Side-chain edits in a minibinder against an SRPBCC domain

The target was a bacterial ligand-binding SRPBCC domain-containing protein, or possibly one domain of it.

Target sequence: MQLKLTTKVTQDYISVKEGFNEKLFLSLNPPFPPVKLKEFGGCNKGDIVHLELNFIFFKQDWISEITYDNTSDSVFEFVDEGTKLPFFLKYWKHHHVVKKDNKDQSLIIDDITFKSPFILMDFFLFPVLWLQFAYRKPIYKRIFKS

The site was a largely hydrophobic helical surface with a neighbouring loop, and the binder was a 77-residue minibinder with four helices.

Starting design: QLTAAERLINAMKYVTDKLANGEKITRADAIRVYNIAFGIDDDDDDDDDDDGIDFDDLVDVFNDPRYRSLLLKMLAQ

Predicted structure:
């Protein structure tokens, strides 16, 4: 299944692009489950991101590799793809995009494609994942304003 | 004093109950799901947000015949 969320922020593209760092990703942790950022290699192709999800009674690893990156005067983007996923995911691809919208505004796009081990679980996961990524919107707006 | 996990469960229960009763999910229902999940009172302040939350995708998924059909098959077990 695919979900895509777009957030408009009142900050220039260069500043938003430069703000895509480890500190930002720590601030984007969902309200549940608690997440520990074990490795943030960066946003360049070949970099590794390692999260540990704490589900109270057990922990799950979430490891992704950056498989694509592109930077221009108006677009900053990268794709992370899951290499080790929690038990409820079989496939994970997250296309991160920062676009220049005008002089003082930018768009942040979270475009996710995922699959669970069976189709029924996809339908139950979609609303949960949608809410988890929608939680990022107020955080982006708070962090990225001039 | 609800935890984040309890709020998510309550939000999904709201939708499940409506779909089990044969109702369709409206945009107002999707907004309520969001408010339940994040502990937001029905008096929210994001009325001027142009790039705000687009609930259309969420509404479309909840009302997708494939989603409803699978849910009803599970409940019939």
């Amino acid at each position: 299944m695919q979900l895509k969320l777009t957030t408009k922020v009142t900050q220039d593209y260069i500043s938003v692009k430069e703000g895509f760092n480890e500190k930002l990703f720590l601030s984007l942790n969902p309200p549940f489950p608690p997440v520990k950022l074990k490795e943030f290699g960066g946003c360049n192709k070949g970099d590794i991101v390692h999260l540990e999800l704490n589900f109270i009674f057990f922990k799950q690893d979430w490891i992704s590799e950056i498989t694509y990156d592109n930077t221009s005067d108006s677009v900053f983007e990268f794709v992370d793809e899951g290499t080790k996923l929690p038990f409820f995911l079989k496939y994970w691809k997250h296309h991160h995009v920062v676009k220049k919208d005008n002089k003082d505004q930018s768009l942040i796009i979270d475009d996710i494609t995922f699959k669970s081990p069976f189709i029924l679980m996809d339908f139950f996961l979609f609303p949960v994942l949608w809410l988890q990524f929608a939680y990022r919107k107020p955080i982006y707006k708070r962090i990225f304003k001039s | 004093q609800l935890t984040a996990a309890e709020r998510l469960i309550n939000a999904m229960k709201y939708v499940t109950d409506k779909l089990a009763n044969g109702e369709k999910i409206t945009r107002a229902d999707a907004i309520r799901v969001y408010n339940i999940a994040f502990g937001i009172d029905d008096d929210d302040d994001d009325d001027d947000d142009d790039d705000g939350i687009d609930f259309d995708d969420l509404v479309d998924v909840f009302n997708d015949p494939r989603y409803r059909s699978l849910l009803l098959k599970m409940l019939a077990q």

At the outset, binder helices 1 and 2 lay against target residues including P31, P127, L131 and Y135, while helices 3 and 4 covered a stretch from L120 to W130. An aspartate-rich loop joined helices 2 and 3. Nothing was measured in the laboratory; all structures and effects on binding were computed. Each mutant was compared with the baseline, the best design up to that point.

1. The mutant carrying F38L and D50L registered a rise in predicted affinity. On binder helix 2, F38 had rested against target L131 and Y135, whereas leucine met Y135 and P138, perhaps fitting that patch more easily. Loop position 50 made no lasting target contact in either form. Neither edit was tested alone, and both entered the baseline.

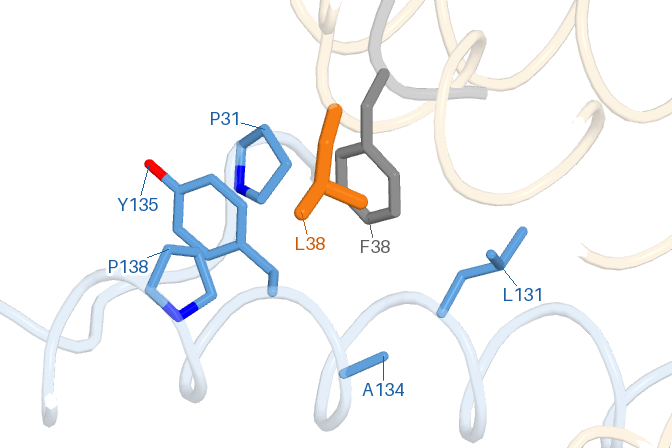
F38L near target L131, Y135 and P138, with the old side chain gray, the new one orange and target residues blue. These views use one predicted model apiece and draw its polar contacts as dashes; the text goes by what most predictions agree on, which may be fewer bonds.

2. Given G52I, the binder was expected to bind the target better. The loop glycine had only grazed target T6 and K137, while isoleucine settled against T6, on a strand, probably burying more surface. Elsewhere, binder A4, M12 and Y34 gained contacts with target Y135, L131 and K137, respectively, although A37 left L131 and two loop backbone hydrogen bonds disappeared. G52I was kept.

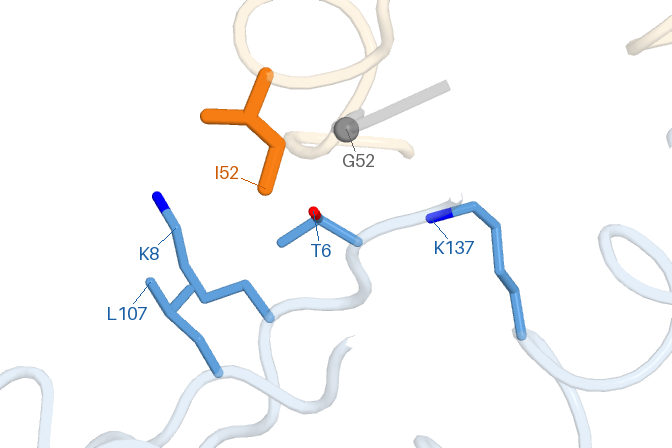
G52I beside target T6, K8, L107 and K137.

3. With R7K and L38K, predicted binding went down sharply. Binder R7 had brushed target Y135, and L38 had sat against A134 and P138. The mutant could not be placed reliably on the target. A charge on that nonpolar patch was a plausible cause, though R7K may have contributed. The baseline stood.

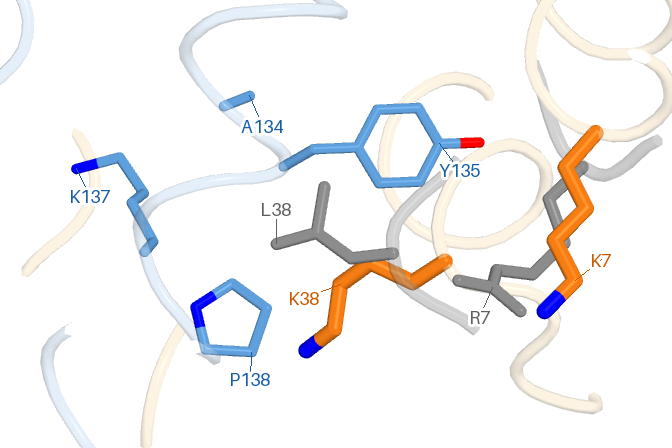
L38K and R7K with target A134, Y135, K137 and P138.

4. Modelled binding under A4L, I52G and L70Y was severely impaired. Binder position 4 kept target P31 but lost Y135, glycine 52 hardly reached T6, and tyrosine 70 met L120 and F124 as leucine had. The salt bridges from binder D48 to target K141 and from D49 to K137 also vanished. The loop appeared to have lost its hold, and the edits were dropped.

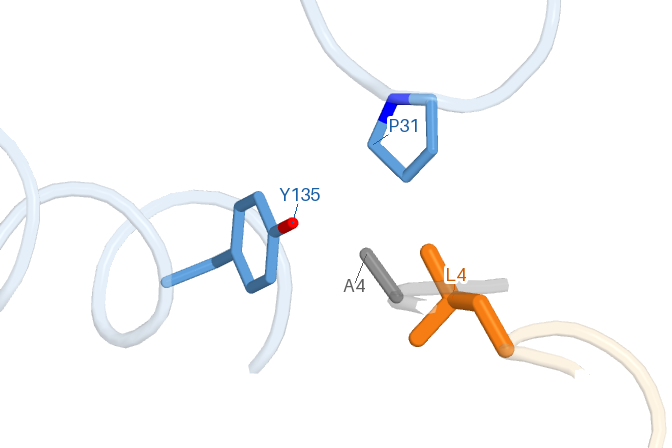
A4L next to target P31 and Y135.

5. The D57F mutant was predicted to be far less able to bind. On binder helix 3, D57 had lain against target F126. Pairing two aromatic rings might have looked attractive, but no dependable bound arrangement emerged, possibly because there was too little room. The baseline kept its aspartate.

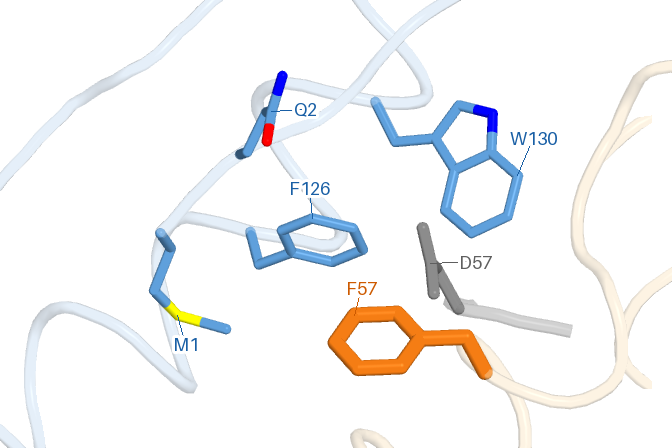
D57F among target M1, Q2, F126 and W130.

6. Relative to the baseline, L8A with F62E greatly reduced computed binding. Binder L8 had touched target L131 and Q132, and F62 had covered P127; the mutant's placement was uncertain. One edit removed nonpolar surface and the other put a charge at a nonpolar contact, so either could have been responsible. Neither was kept.

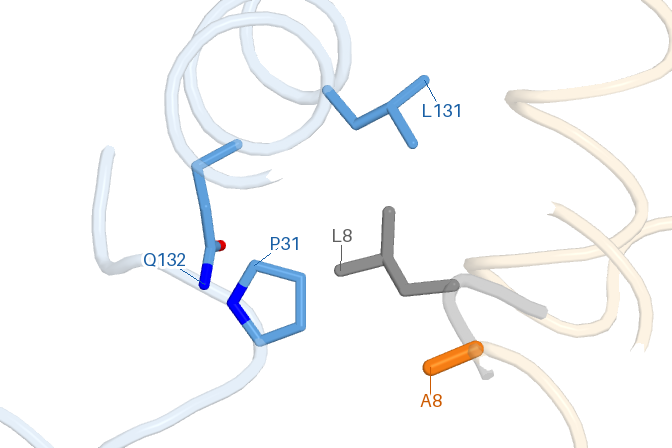
L8A, overlaid on the earlier design's pose, with target P31, L131 and Q132.

7. The D57Y mutant registered a large fall in predicted affinity. As with phenylalanine, replacing the aspartate beside target F126 left no trustworthy model of the complex. The added hydroxyl brought no rescue, suggesting that the bulky ring was the difficulty. The baseline was unchanged.

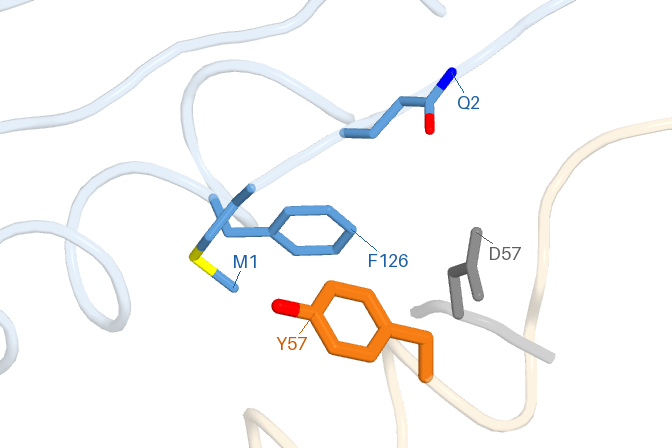
D57Y beside target M1, Q2 and F126.

8. Given A4F, Y34I and D48Q, the binder was expected to bind far worse. Binder A4 had met target P31 and Y135, Y34 had spanned W130, A134 and K137, and D48 had paired with K141. The edits enlarged a small residue, removed a broad ring and neutralized a charge at once. Without a reliable complex their effects could not be separated, and all were discarded.

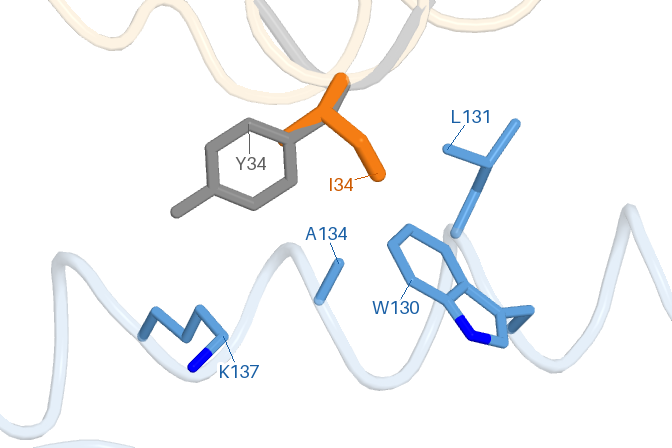
Y34I, overlaid on the earlier design's pose, with target W130, L131, A134 and K137.

9. With A4I, D49E and L58V, predicted binding went down. Binder D49 had hydrogen-bonded to the backbone of target K8 and formed salt bridges with K137 and K141. Glutamate held none of these despite its identical charge, which suggested that side-chain length mattered. Binder positions 4 and 58 also lost target Y135 and P127, respectively. New contacts elsewhere with W130 and L131 apparently did not compensate, and the baseline stood.

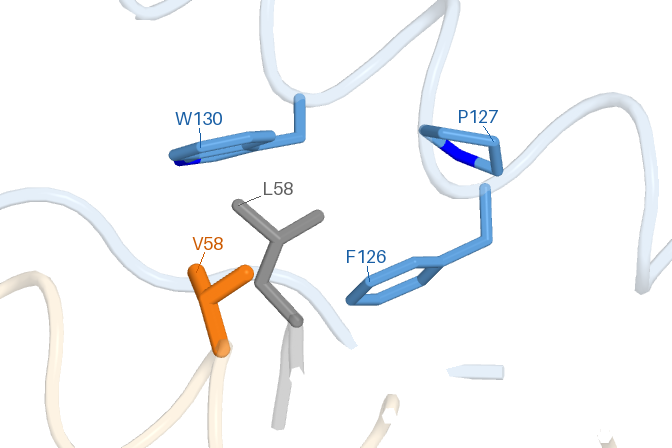
L58V against target F126, P127 and W130.

10. Modelled binding under R7V was impaired. The arginine on binder helix 1 had only skimmed target Y135, and valine made no persistent contact. So small a difference hardly explained the result; valine's weaker preference for helices or the lost charge may have mattered. R7 stayed.

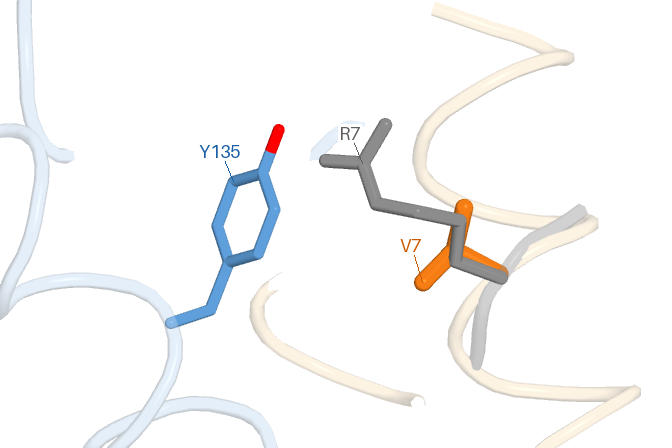
R7V near target Y135.

11. The mutant with A4P, D64H and L70G was predicted to be better able to bind. Proline, often tolerated near the start of a helix, retained target P31 and Y135, and histidine 64 retained F123. Glycine 70 largely withdrew from target L120 and F124, while binder L71 gained F124. Binder M12 lost target L131, and R66 lost L120. These contacts gave no clear reason for the gain, but all three edits joined the baseline.

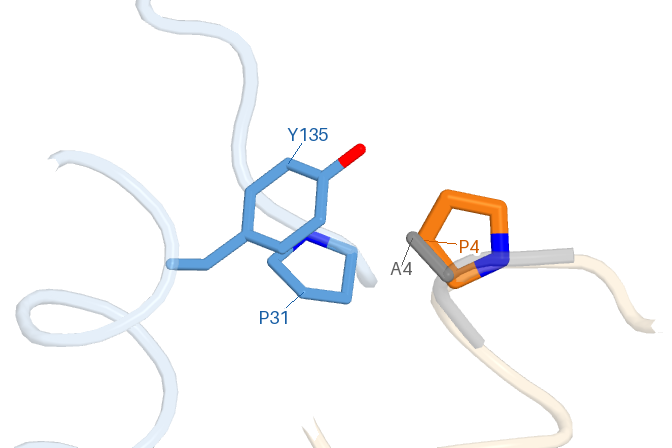
A4P next to target P31 and Y135.

12. Relative to that baseline, D57S with R66M improved computed binding. On binder helix 4, methionine kept arginine's contact with target F123 and added L120, a plausible match of a flexible nonpolar chain to a hydrophobic patch. Serine 57 only brushed target F126, and the backbone of binder D54 gained a hydrogen bond to W130. Either edit could have helped, and both were carried forward.

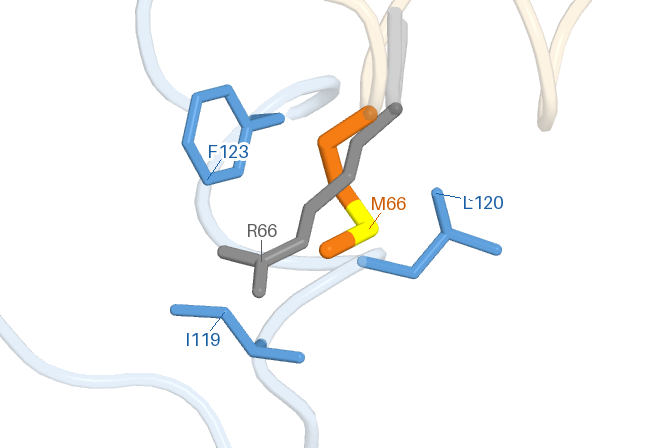
R66M with target I119, L120 and F123.

13. The mutant carrying V33A and D54P registered a steep drop in predicted affinity. Binder V33 had leaned on target L131, and the D54 backbone had bonded to W130. No convincing complex was obtained. Alanine may have been too short, or proline may have distorted the backbone leading into helix 3. Neither edit was retained.

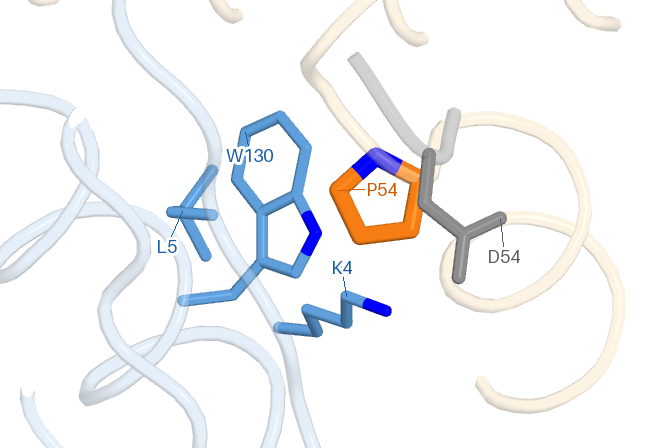
D54P, overlaid on the earlier design's pose, with target K4, L5 and W130.

14. Given L8I and I53L, the binder was expected to bind about as well as before. Isoleucine 8 kept target L131 and added P31 and F32, whereas leucine 53 kept K137 but lost W130. Gains and losses may have cancelled, or both conservative edits may have mattered little. The baseline remained as it was.

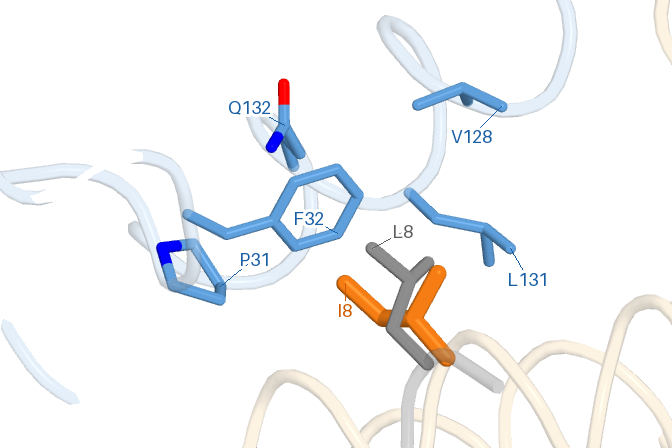
L8I among target P31, F32, V128, L131 and Q132.

15. With V33L and D49Y, predicted binding went down greatly. Leucine 33 still touched target L131, but tyrosine 49 gave up the hydrogen bond to K8 and the salt bridges to K137 and K141. This pointed toward position 49, although a cost from V33L could not be excluded. Both were set aside.

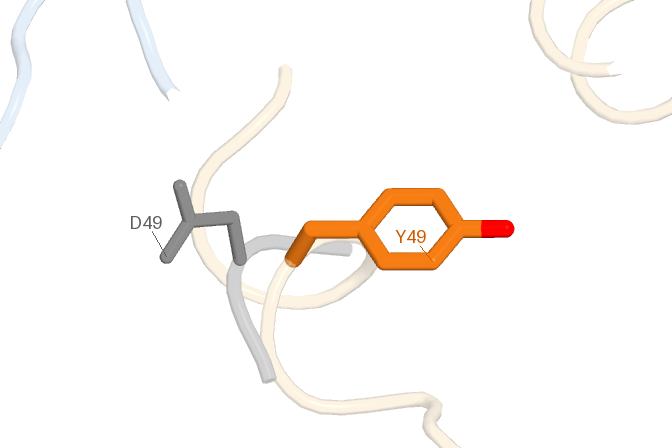
D49Y, with the old binder overlaid on the new pose and no target residue near enough to draw.

16. Modelled binding under I52G alone was impaired. Glycine made a backbone-to-backbone hydrogen bond with target T6 in place of isoleucine's packing, and binder D49 lost its salt bridge to K137. New contacts from binder D51 to target K137 and from V61 to P127 evidently fell short. The result agreed with mutant 2, and I52 stayed.

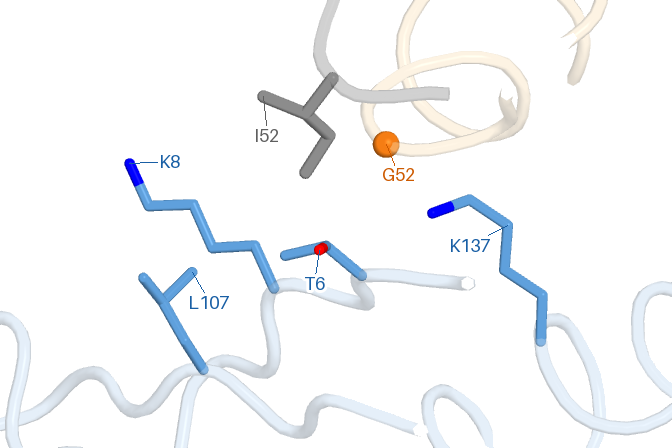
I52G beside target T6, K8, L107 and K137.

17. The mutant with P4S and L38Y was predicted to be much less able to bind. Serine 4 kept target P31 but lost Y135. Tyrosine 38 kept Y135 and hydrogen-bonded to the backbone of target L131, yet left A134 and P138, and binder D49 again lost its bridge to K137. One new polar bond seemed a poor exchange for these contacts, and the baseline held.

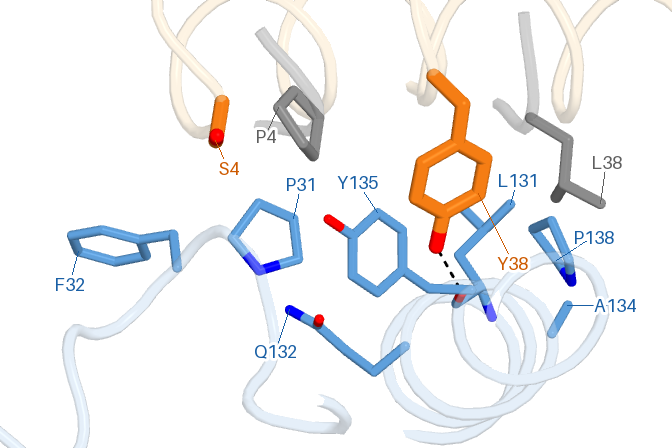
L38Y and P4S with target residues including P31, L131, A134, Y135 and P138.

18. Relative to the baseline, M12I, I53W and V61F strongly reduced computed binding. Phenylalanine 61 added target M1 and P127 to F123 and F126. However, isoleucine 12 scarcely reached P127, tryptophan 53 lost W130 and K137, and the bridge from binder D49 to K137 broke. Disruption of the loop may have outweighed the added contacts, and none of the edits was kept.

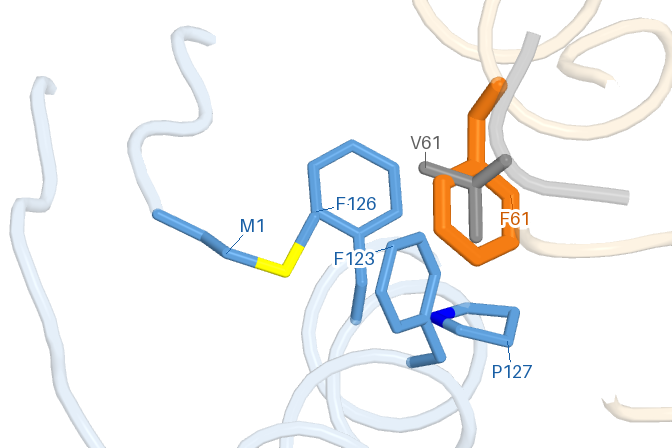
V61F among target M1, F123, F126 and P127.

The best design overall was mutant 12, which carried F38L, D50L, G52I, A4P, D64H, L70G, D57S and R66M. It was predicted to bind far better than the starting design, and its interface was modelled with confidence.

Final design: QLTPAERLINAMKYVTDKLANGEKITRADAIRVYNIALGIDDDDDDDDDLDIIDFDSLVDVFNHPMYRSGLLKMLAQ

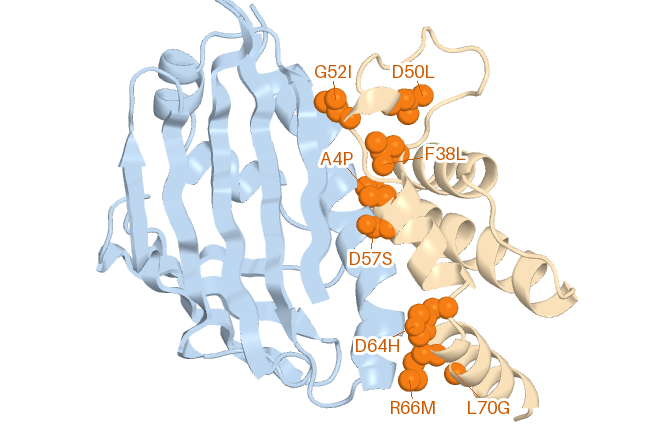
The whole final complex, with the target pale blue, the binder pale orange and side chains that differ from the start as orange spheres.

The predictions favored broad nonpolar coverage of the target's helical surface. Binder L8 and V33 met target L131; M12, L58 and F62 met P127; and Y34, I53, F55 and L58 surrounded W130. Binder V61, M66, Y67 and M74 together covered target L120, F123, F124 and F126. Near target Y135, the favored designs had compact proline or alanine at binder position 4 and leucine at 38, though these preferences came from combined edits.

In the binder's loop, the predictions favored isoleucine over glycine at 52, against target T6, the one preference tested alone in both directions. They also favored short acidic side chains facing the target's lysines, with D47 reaching K141 and D49 reaching K137, K141 and the K8 backbone. Every mutant seen to lose the bridge from D49 to K137 had weaker predicted binding.

The clearest things to avoid were an aromatic ring at binder position 57, where small polar aspartate and serine were accommodated, and valine in place of R7. Less directly, the predictions argued against lysine at 38, glutamate at 62, large rings at 38, 49 or 53, proline at 54, and shrinking the nonpolar side chains facing target P127, W130 and L131.